Side-chain replacements in a minibinder against archaeal elongation factor 1-beta

The target is elongation factor 1-beta from Archaea.

Target sequence: MEEMMMGKVLMTVKVFPVSTEVSLDQLLEKIKGSLPDGAELHSSEKVPIAFGLSALRVNVLVPEEEKAATQVEKAITSIEDVSEIEVEMVRRT

Starting minibinder sequence: SNKLKEALKILRKVRKILLKILRDAILSGEEGKVPVAMLIDFLVEVFDELIRKNNFSESEKEELTKFGQQIVLDFRAEKRRARKEKAAAQ

Predicted structure:
């Protein structure tokens, strides 16, 4: 239902783990716990990269505020198991 | 096997070259011209050619695959290191 996305920005972020030993399910829970107030996980999927490596693609709803997206990026990149992120899309809902 | 050792040797050279290309691009401010996805695509092409030209056993293919995994992880790690080095130099 689109109502929960009204007045927010949707960020699509690809999250790369530091090693093959990182559980993507546990990483998703860490991401959920790291999100700043007002931001929430909308959806996620496991995305194959190469050689059996996968990344986690997350869609995060953030407030339409100047630094909300940057705060989410900082929160996710601060997680120890995260090597890097790539912001794939930012769009108004 | 000798073919596996030769393939690993090729992959080690490819790793070295691609890491240098990535590092140089980041340090020169041209990171956008060398996305990690492009390096991964090239690595996959080399890997597929090695598999196509040789009759590797399943265990040998698994060993090569694990090495490819490590190279991809090394790309991300090198990107982080090079970005930190560039920021520190400014």

Every structure and binding outcome described here comes from computation, not from experiment.

The first step, p.Arg80His, is expected to hurt. Arg80, on the binder's third helix, hydrogen-bonds to the backbone of target Val82 and Ser83. Histidine, probably too short to reach those atoms, finds no stable partner here. The starting design remains the running best.

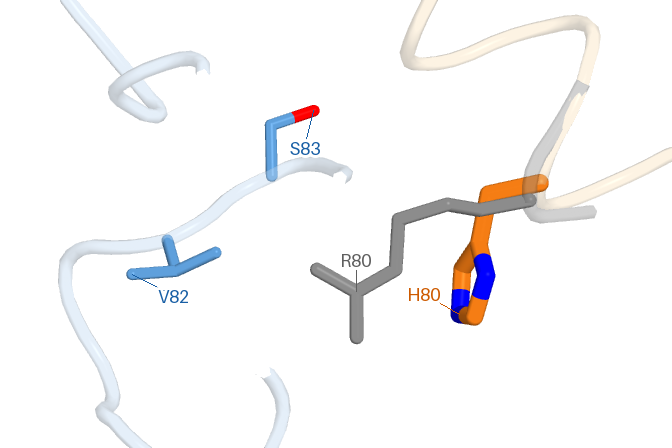
Replacement p.Arg80His beside target Val82 and Ser83, with the old side chain gray, the new one orange and target residues blue. In every panel, a dashed line is a polar contact in that particular model; only those that persist from model to model count as bonds in the text.

The next step, p.Val72Thr/p.Arg76Tyr/p.Arg80His, is predicted to bind better and becomes the running best. Thr72 keeps target Leu53 but leaves Phe51. Tyr76 lies against target Phe16 and Glu84, giving up arginine's salt bridges to Glu84 and Glu86, and His80 now hydrogen-bonds to Glu84. Elsewhere in the binder, Gln69 and Leu73 gain target Thr20, Leu73 also reaches Pro17, and Lys79 loses Glu84. Broader packing may outweigh the lost charge pairs, though no single replacement can be credited.

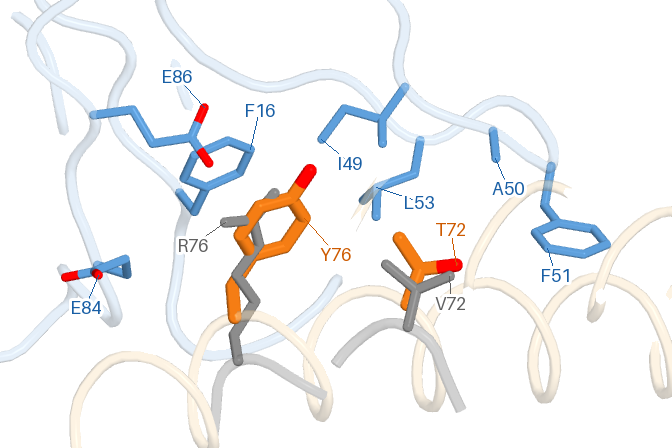
Replacements p.Val72Thr/p.Arg76Tyr with target Phe16, Ile49, Ala50, Phe51, Leu53, Glu84 and Glu86.

With p.Lys79Arg, predicted binding is essentially unchanged, so lysine stays. In the running best, Lys79 forms a salt bridge with target Glu86. Arginine pairs with and rests against both Glu84 and Glu86, but lysine apparently already supplies what this acidic patch needs.

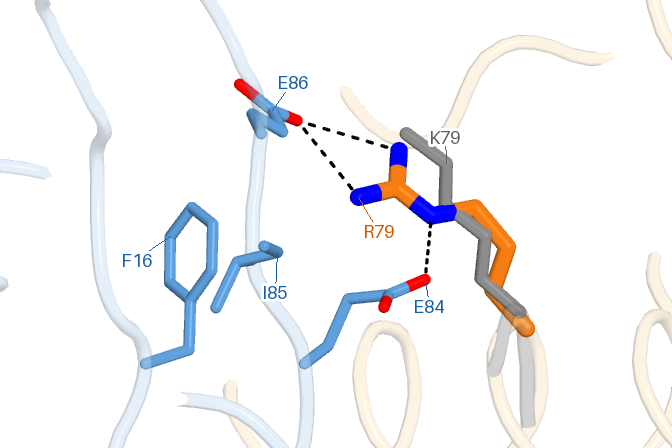
Replacement p.Lys79Arg with target Phe16, Glu84, Ile85 and Glu86.

At the same position, p.Lys79Asn is expected to hurt greatly and is dropped. The salt bridge to target Glu86 gives way to a hydrogen bond with Glu84. Taken with the arginine result, this suggests that a long, positively charged side chain matters here.

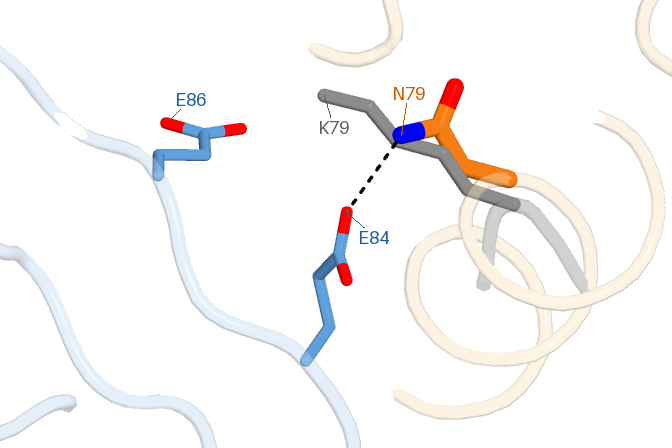
Replacement p.Lys79Asn with target Glu84 and Glu86.

The p.Tyr76Phe variant is far less likely to bind, by the model, and tyrosine is retained. Either ring touches target Phe16 and Glu84, but binder Gln69 now loses target Leu53, and binder Leu73 loses Pro17 and Thr20. The hydroxyl may help to seat the third helix, although the contacts do not show how.

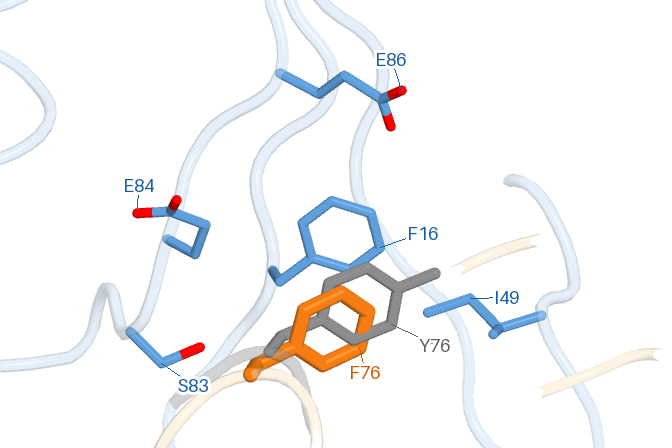
Replacement p.Tyr76Phe with target Phe16, Ile49, Ser83, Glu84 and Glu86.

In a binder loop, p.Pro35Glu makes no appreciable difference to modelled binding and is not kept. Neither residue engages the target steadily. Binder Gln69 again loses target Leu53, so that loss alone is unlikely to explain the previous step.

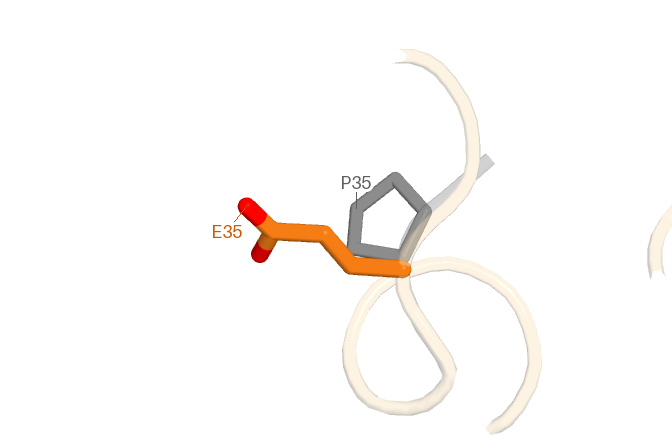
Replacement p.Pro35Glu, with no target residue near enough to draw.

The charge reversal p.Glu6Lys, on the first helix, is expected to be neutral. Neither side chain has a lasting contact with the target, and the running best stands.

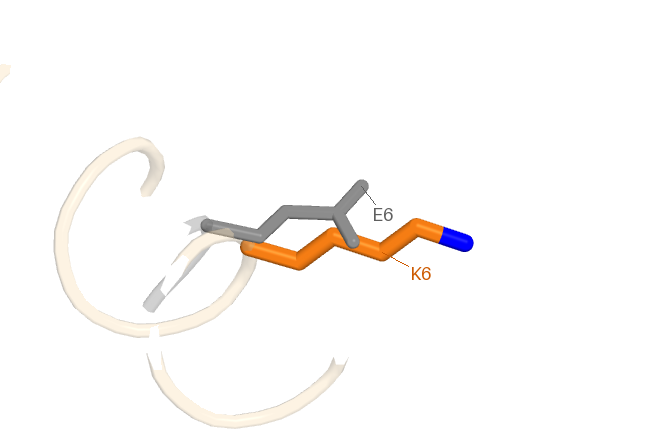
Replacement p.Glu6Lys, with no target residue within drawing range.

On the third helix, p.Gln70Glu is expected to help and is carried forward. Gln70 only grazes target Val18, Ser19 and Thr20, and the glutamate has no steady partner, so the contacts leave this gain unexplained.

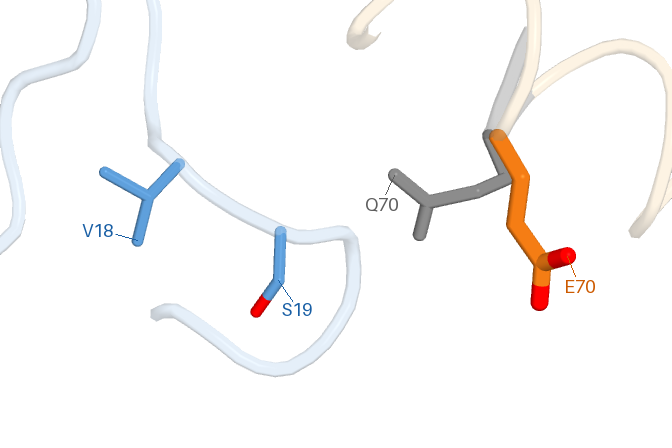
Replacement p.Gln70Glu with target Val18 and Ser19.

Against this new running best, p.Phe67Leu is predicted to bind about equally well and is set aside. Although position 67 lies on the third helix, neither hydrophobic side chain holds a contact with the target.

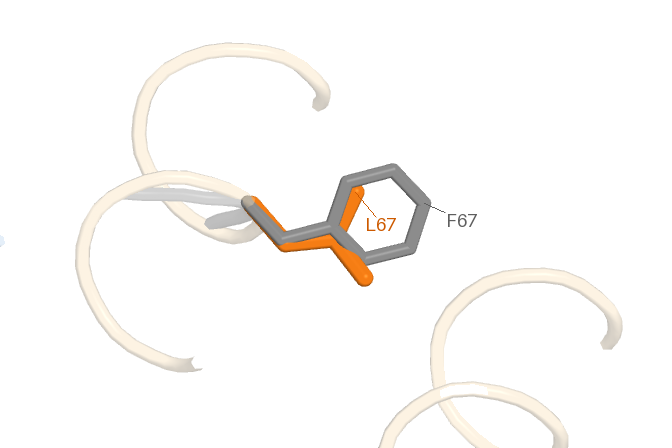
Replacement p.Phe67Leu, with no target residue close enough to show.

The step p.Gln69Leu/p.Leu73Trp/p.Tyr76Val is predicted to bind far worse and is discarded. Leucine cannot make Gln69's hydrogen bond to the backbone of target Phe51, and it retains only Thr20. Trp73 trades target Ser19 and Thr20 for Val18, while the small Val76 touches Glu84 instead of Phe16. Binder Thr72 leaves target Leu53, and the hydrogen bonds from the binder's Ala77 backbone to Ser83 and from His80 to Glu84 disappear. The losses run along the helix and cannot be assigned to one replacement.

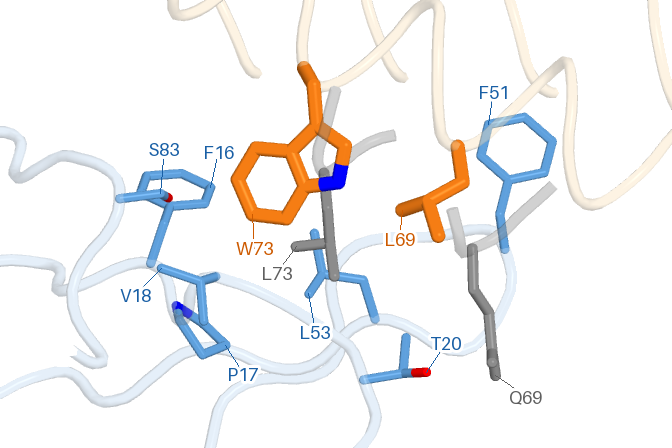
Replacements p.Gln69Leu/p.Leu73Trp with target Phe16, Pro17, Val18, Thr20, Phe51, Leu53 and Ser83.

Next, p.Ile40Leu/p.Thr72Ser/p.Arg83His leaves predicted binding much as it was and is not adopted. On the second helix, Leu40 skims target Ile49 and Ala50 as isoleucine does. Ser72, lacking threonine's methyl group, loosens against target Leu53, and binder His83 loses arginine's faint contact with Glu84. These positions appear to tolerate modest change.

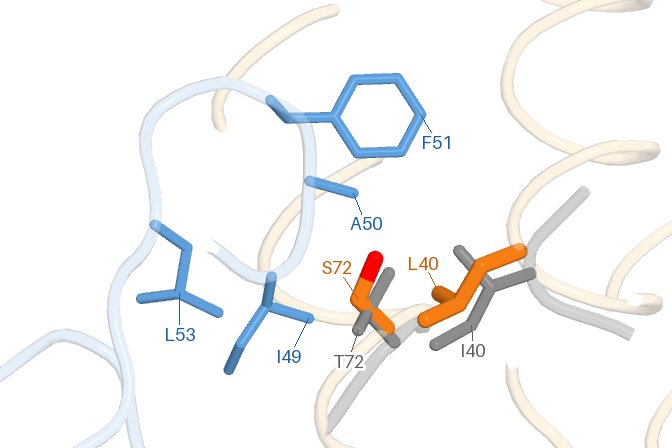
Replacements p.Ile40Leu/p.Thr72Ser with target Ile49, Ala50, Phe51 and Leu53.

Repeated with Glu70 in place, p.Lys79Arg is again expected neither to help nor to hurt. Arginine adds a salt bridge with target Glu84 to the one with Glu86, which again suggests that extra pairing adds little. Lysine stays.

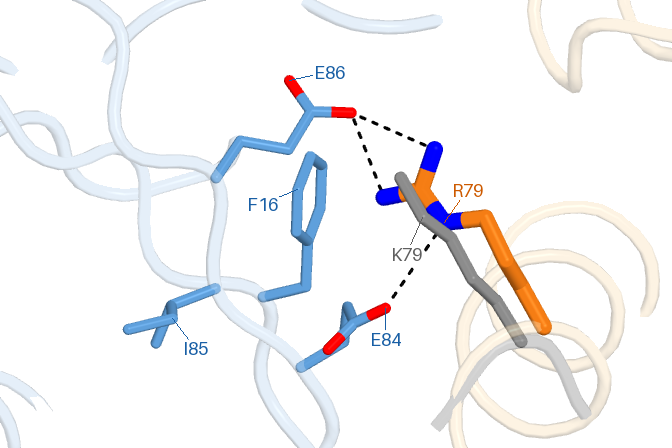
Replacement p.Lys79Arg beside target Phe16, Glu84, Ile85 and Glu86.

By the model, p.Lys66Tyr/p.Tyr76Arg/p.His80Asp is much less likely to bind, and the running best holds. Position 66 remains peripheral, brushing target Thr20 instead of Glu21. Arg76 keeps Phe16 and restores its salt bridges to target Glu84 and Glu86, and binder Lys79 also pairs with Glu84. However, Asp80 lacks histidine's hydrogen bond to Glu84, and binder Leu73 and Ala77 lose target Pro17 and Ser83, respectively. Repulsion between Asp80 and target Glu84 is a plausible contributor, though it is not isolated here.

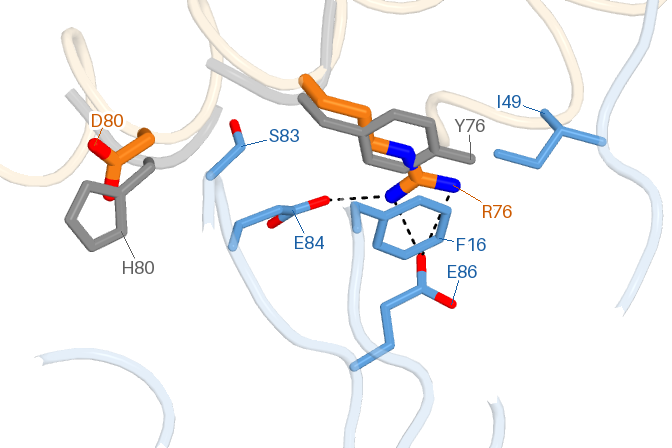
Replacements p.Tyr76Arg/p.His80Asp with target Phe16, Ile49, Ser83, Glu84 and Glu86.

The combination p.Phe47Tyr/p.Ser59Glu/p.His80Arg is about as likely to bind, by the model, and is not retained. Tyr47 preserves the aromatic contact with target Phe51, and position 59 stays out of the interface. Arg80 exchanges target Glu84 for hydrogen bonds to the target backbone at Thr77, Val82 and Ser83, while binder Lys79 settles against Glu84. Arginine seems to offer an alternative anchor for this end of the helix.

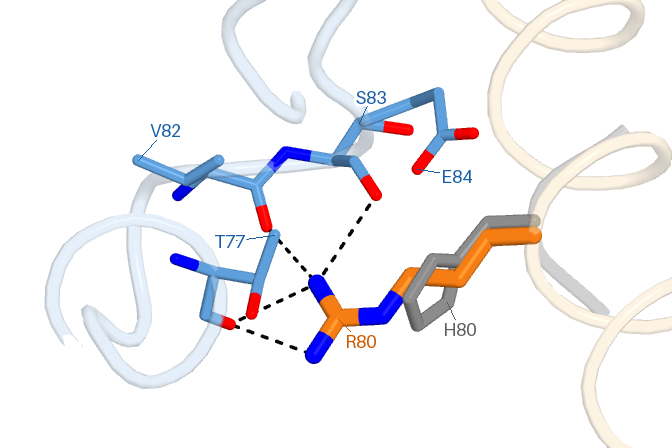
Replacement p.His80Arg with target Thr77, Val82, Ser83 and Glu84.

The step p.Ile40Val/p.Val44Phe/p.Gln69Val is expected to hurt severely and is rejected. Val40 stays marginal and Phe44 still meets target Phe51, but Val69 keeps only Leu53 and cannot hydrogen-bond to the Phe51 backbone. Binder Thr72 loses target Leu53, and Leu73 shifts from Pro17 and Ser19 toward Phe16. Losing the glutamine may be responsible, though added bulk at position 44 could also displace the binder.

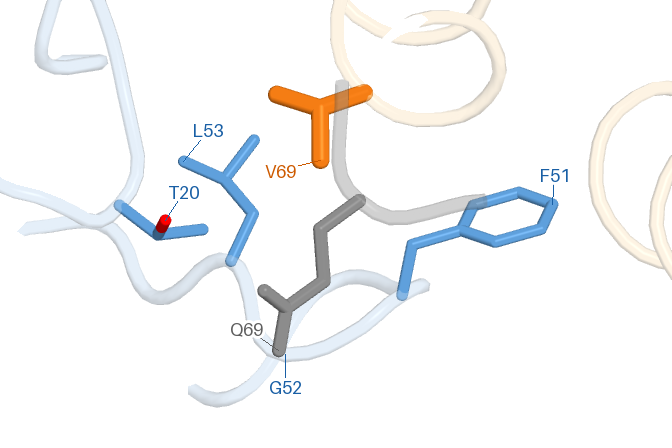
Replacement p.Gln69Val with target Thr20, Phe51, Gly52 and Leu53.

With p.Val44Leu/p.Phe47Asn/p.Gln69Trp, the design is predicted to bind far worse and is not kept. The original side chains all lie against target Phe51. The variant cannot be placed reliably on the target, so its contacts are unknown, and disruption of the pocket around Phe51 is only an inference.

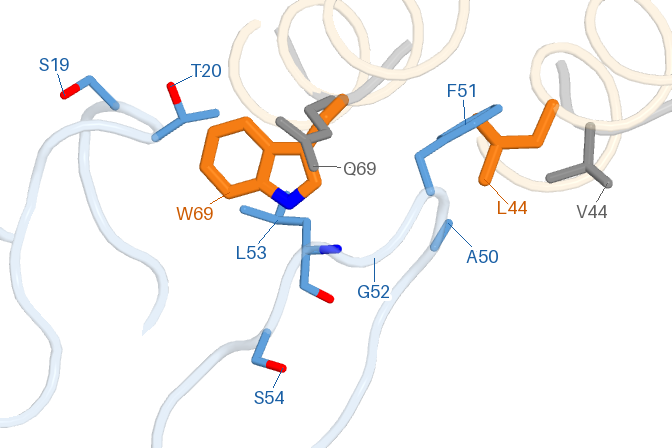
Replacements p.Val44Leu/p.Gln69Trp, laid onto the earlier design's pose, with target Ser19, Thr20, Ala50, Phe51, Gly52, Leu53 and Ser54.

The best design overall carries p.Gln70Glu/p.Val72Thr/p.Arg76Tyr/p.Arg80His. It is predicted to bind far better than the starting design, and its interface is modelled with confidence.

Final sequence: SNKLKEALKILRKVRKILLKILRDAILSGEEGKVPVAMLIDFLVEVFDELIRKNNFSESEKEELTKFGQEITLDFYAEKHRARKEKAAAQ

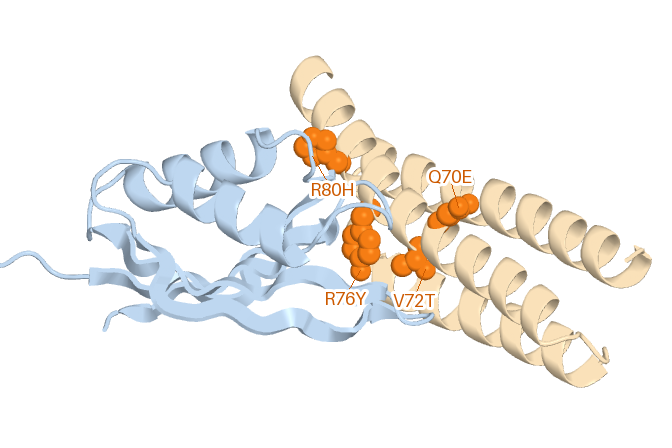
The whole final complex, with the target pale blue, the binder pale orange and side chains that differ from the start as orange spheres.

The predictions favor a binder that surrounds the target's loop residue Phe51 with a largely hydrophobic pocket, formed here by Leu43, Val44, Phe47 and Thr65. Gln69 adds a hydrogen bond to the Phe51 backbone, and every variant lacking it is predicted to bind far worse, although it is never replaced alone. Further along the third helix, the model favors a small residue at 72 near target Leu53, leucine at 73 against target Pro17, Ser19, Thr20 and Leu53, and tyrosine at 76 against target Phe16. Glutamate is preferred to glutamine at 70, for no evident structural reason.

Along the target's acidic strand, where the binder's Ala77 backbone bonds to Ser83, the predictions favor lysine or arginine at 79 and a hydrogen-bond donor at 80, either arginine or, alongside Thr72 and Tyr76, histidine. They argue against phenylalanine at 76 and asparagine at 79 and, less certainly, against aspartate at 80 or extensive remodelling of the Phe51 pocket. Additional salt bridges alone are not expected to improve binding.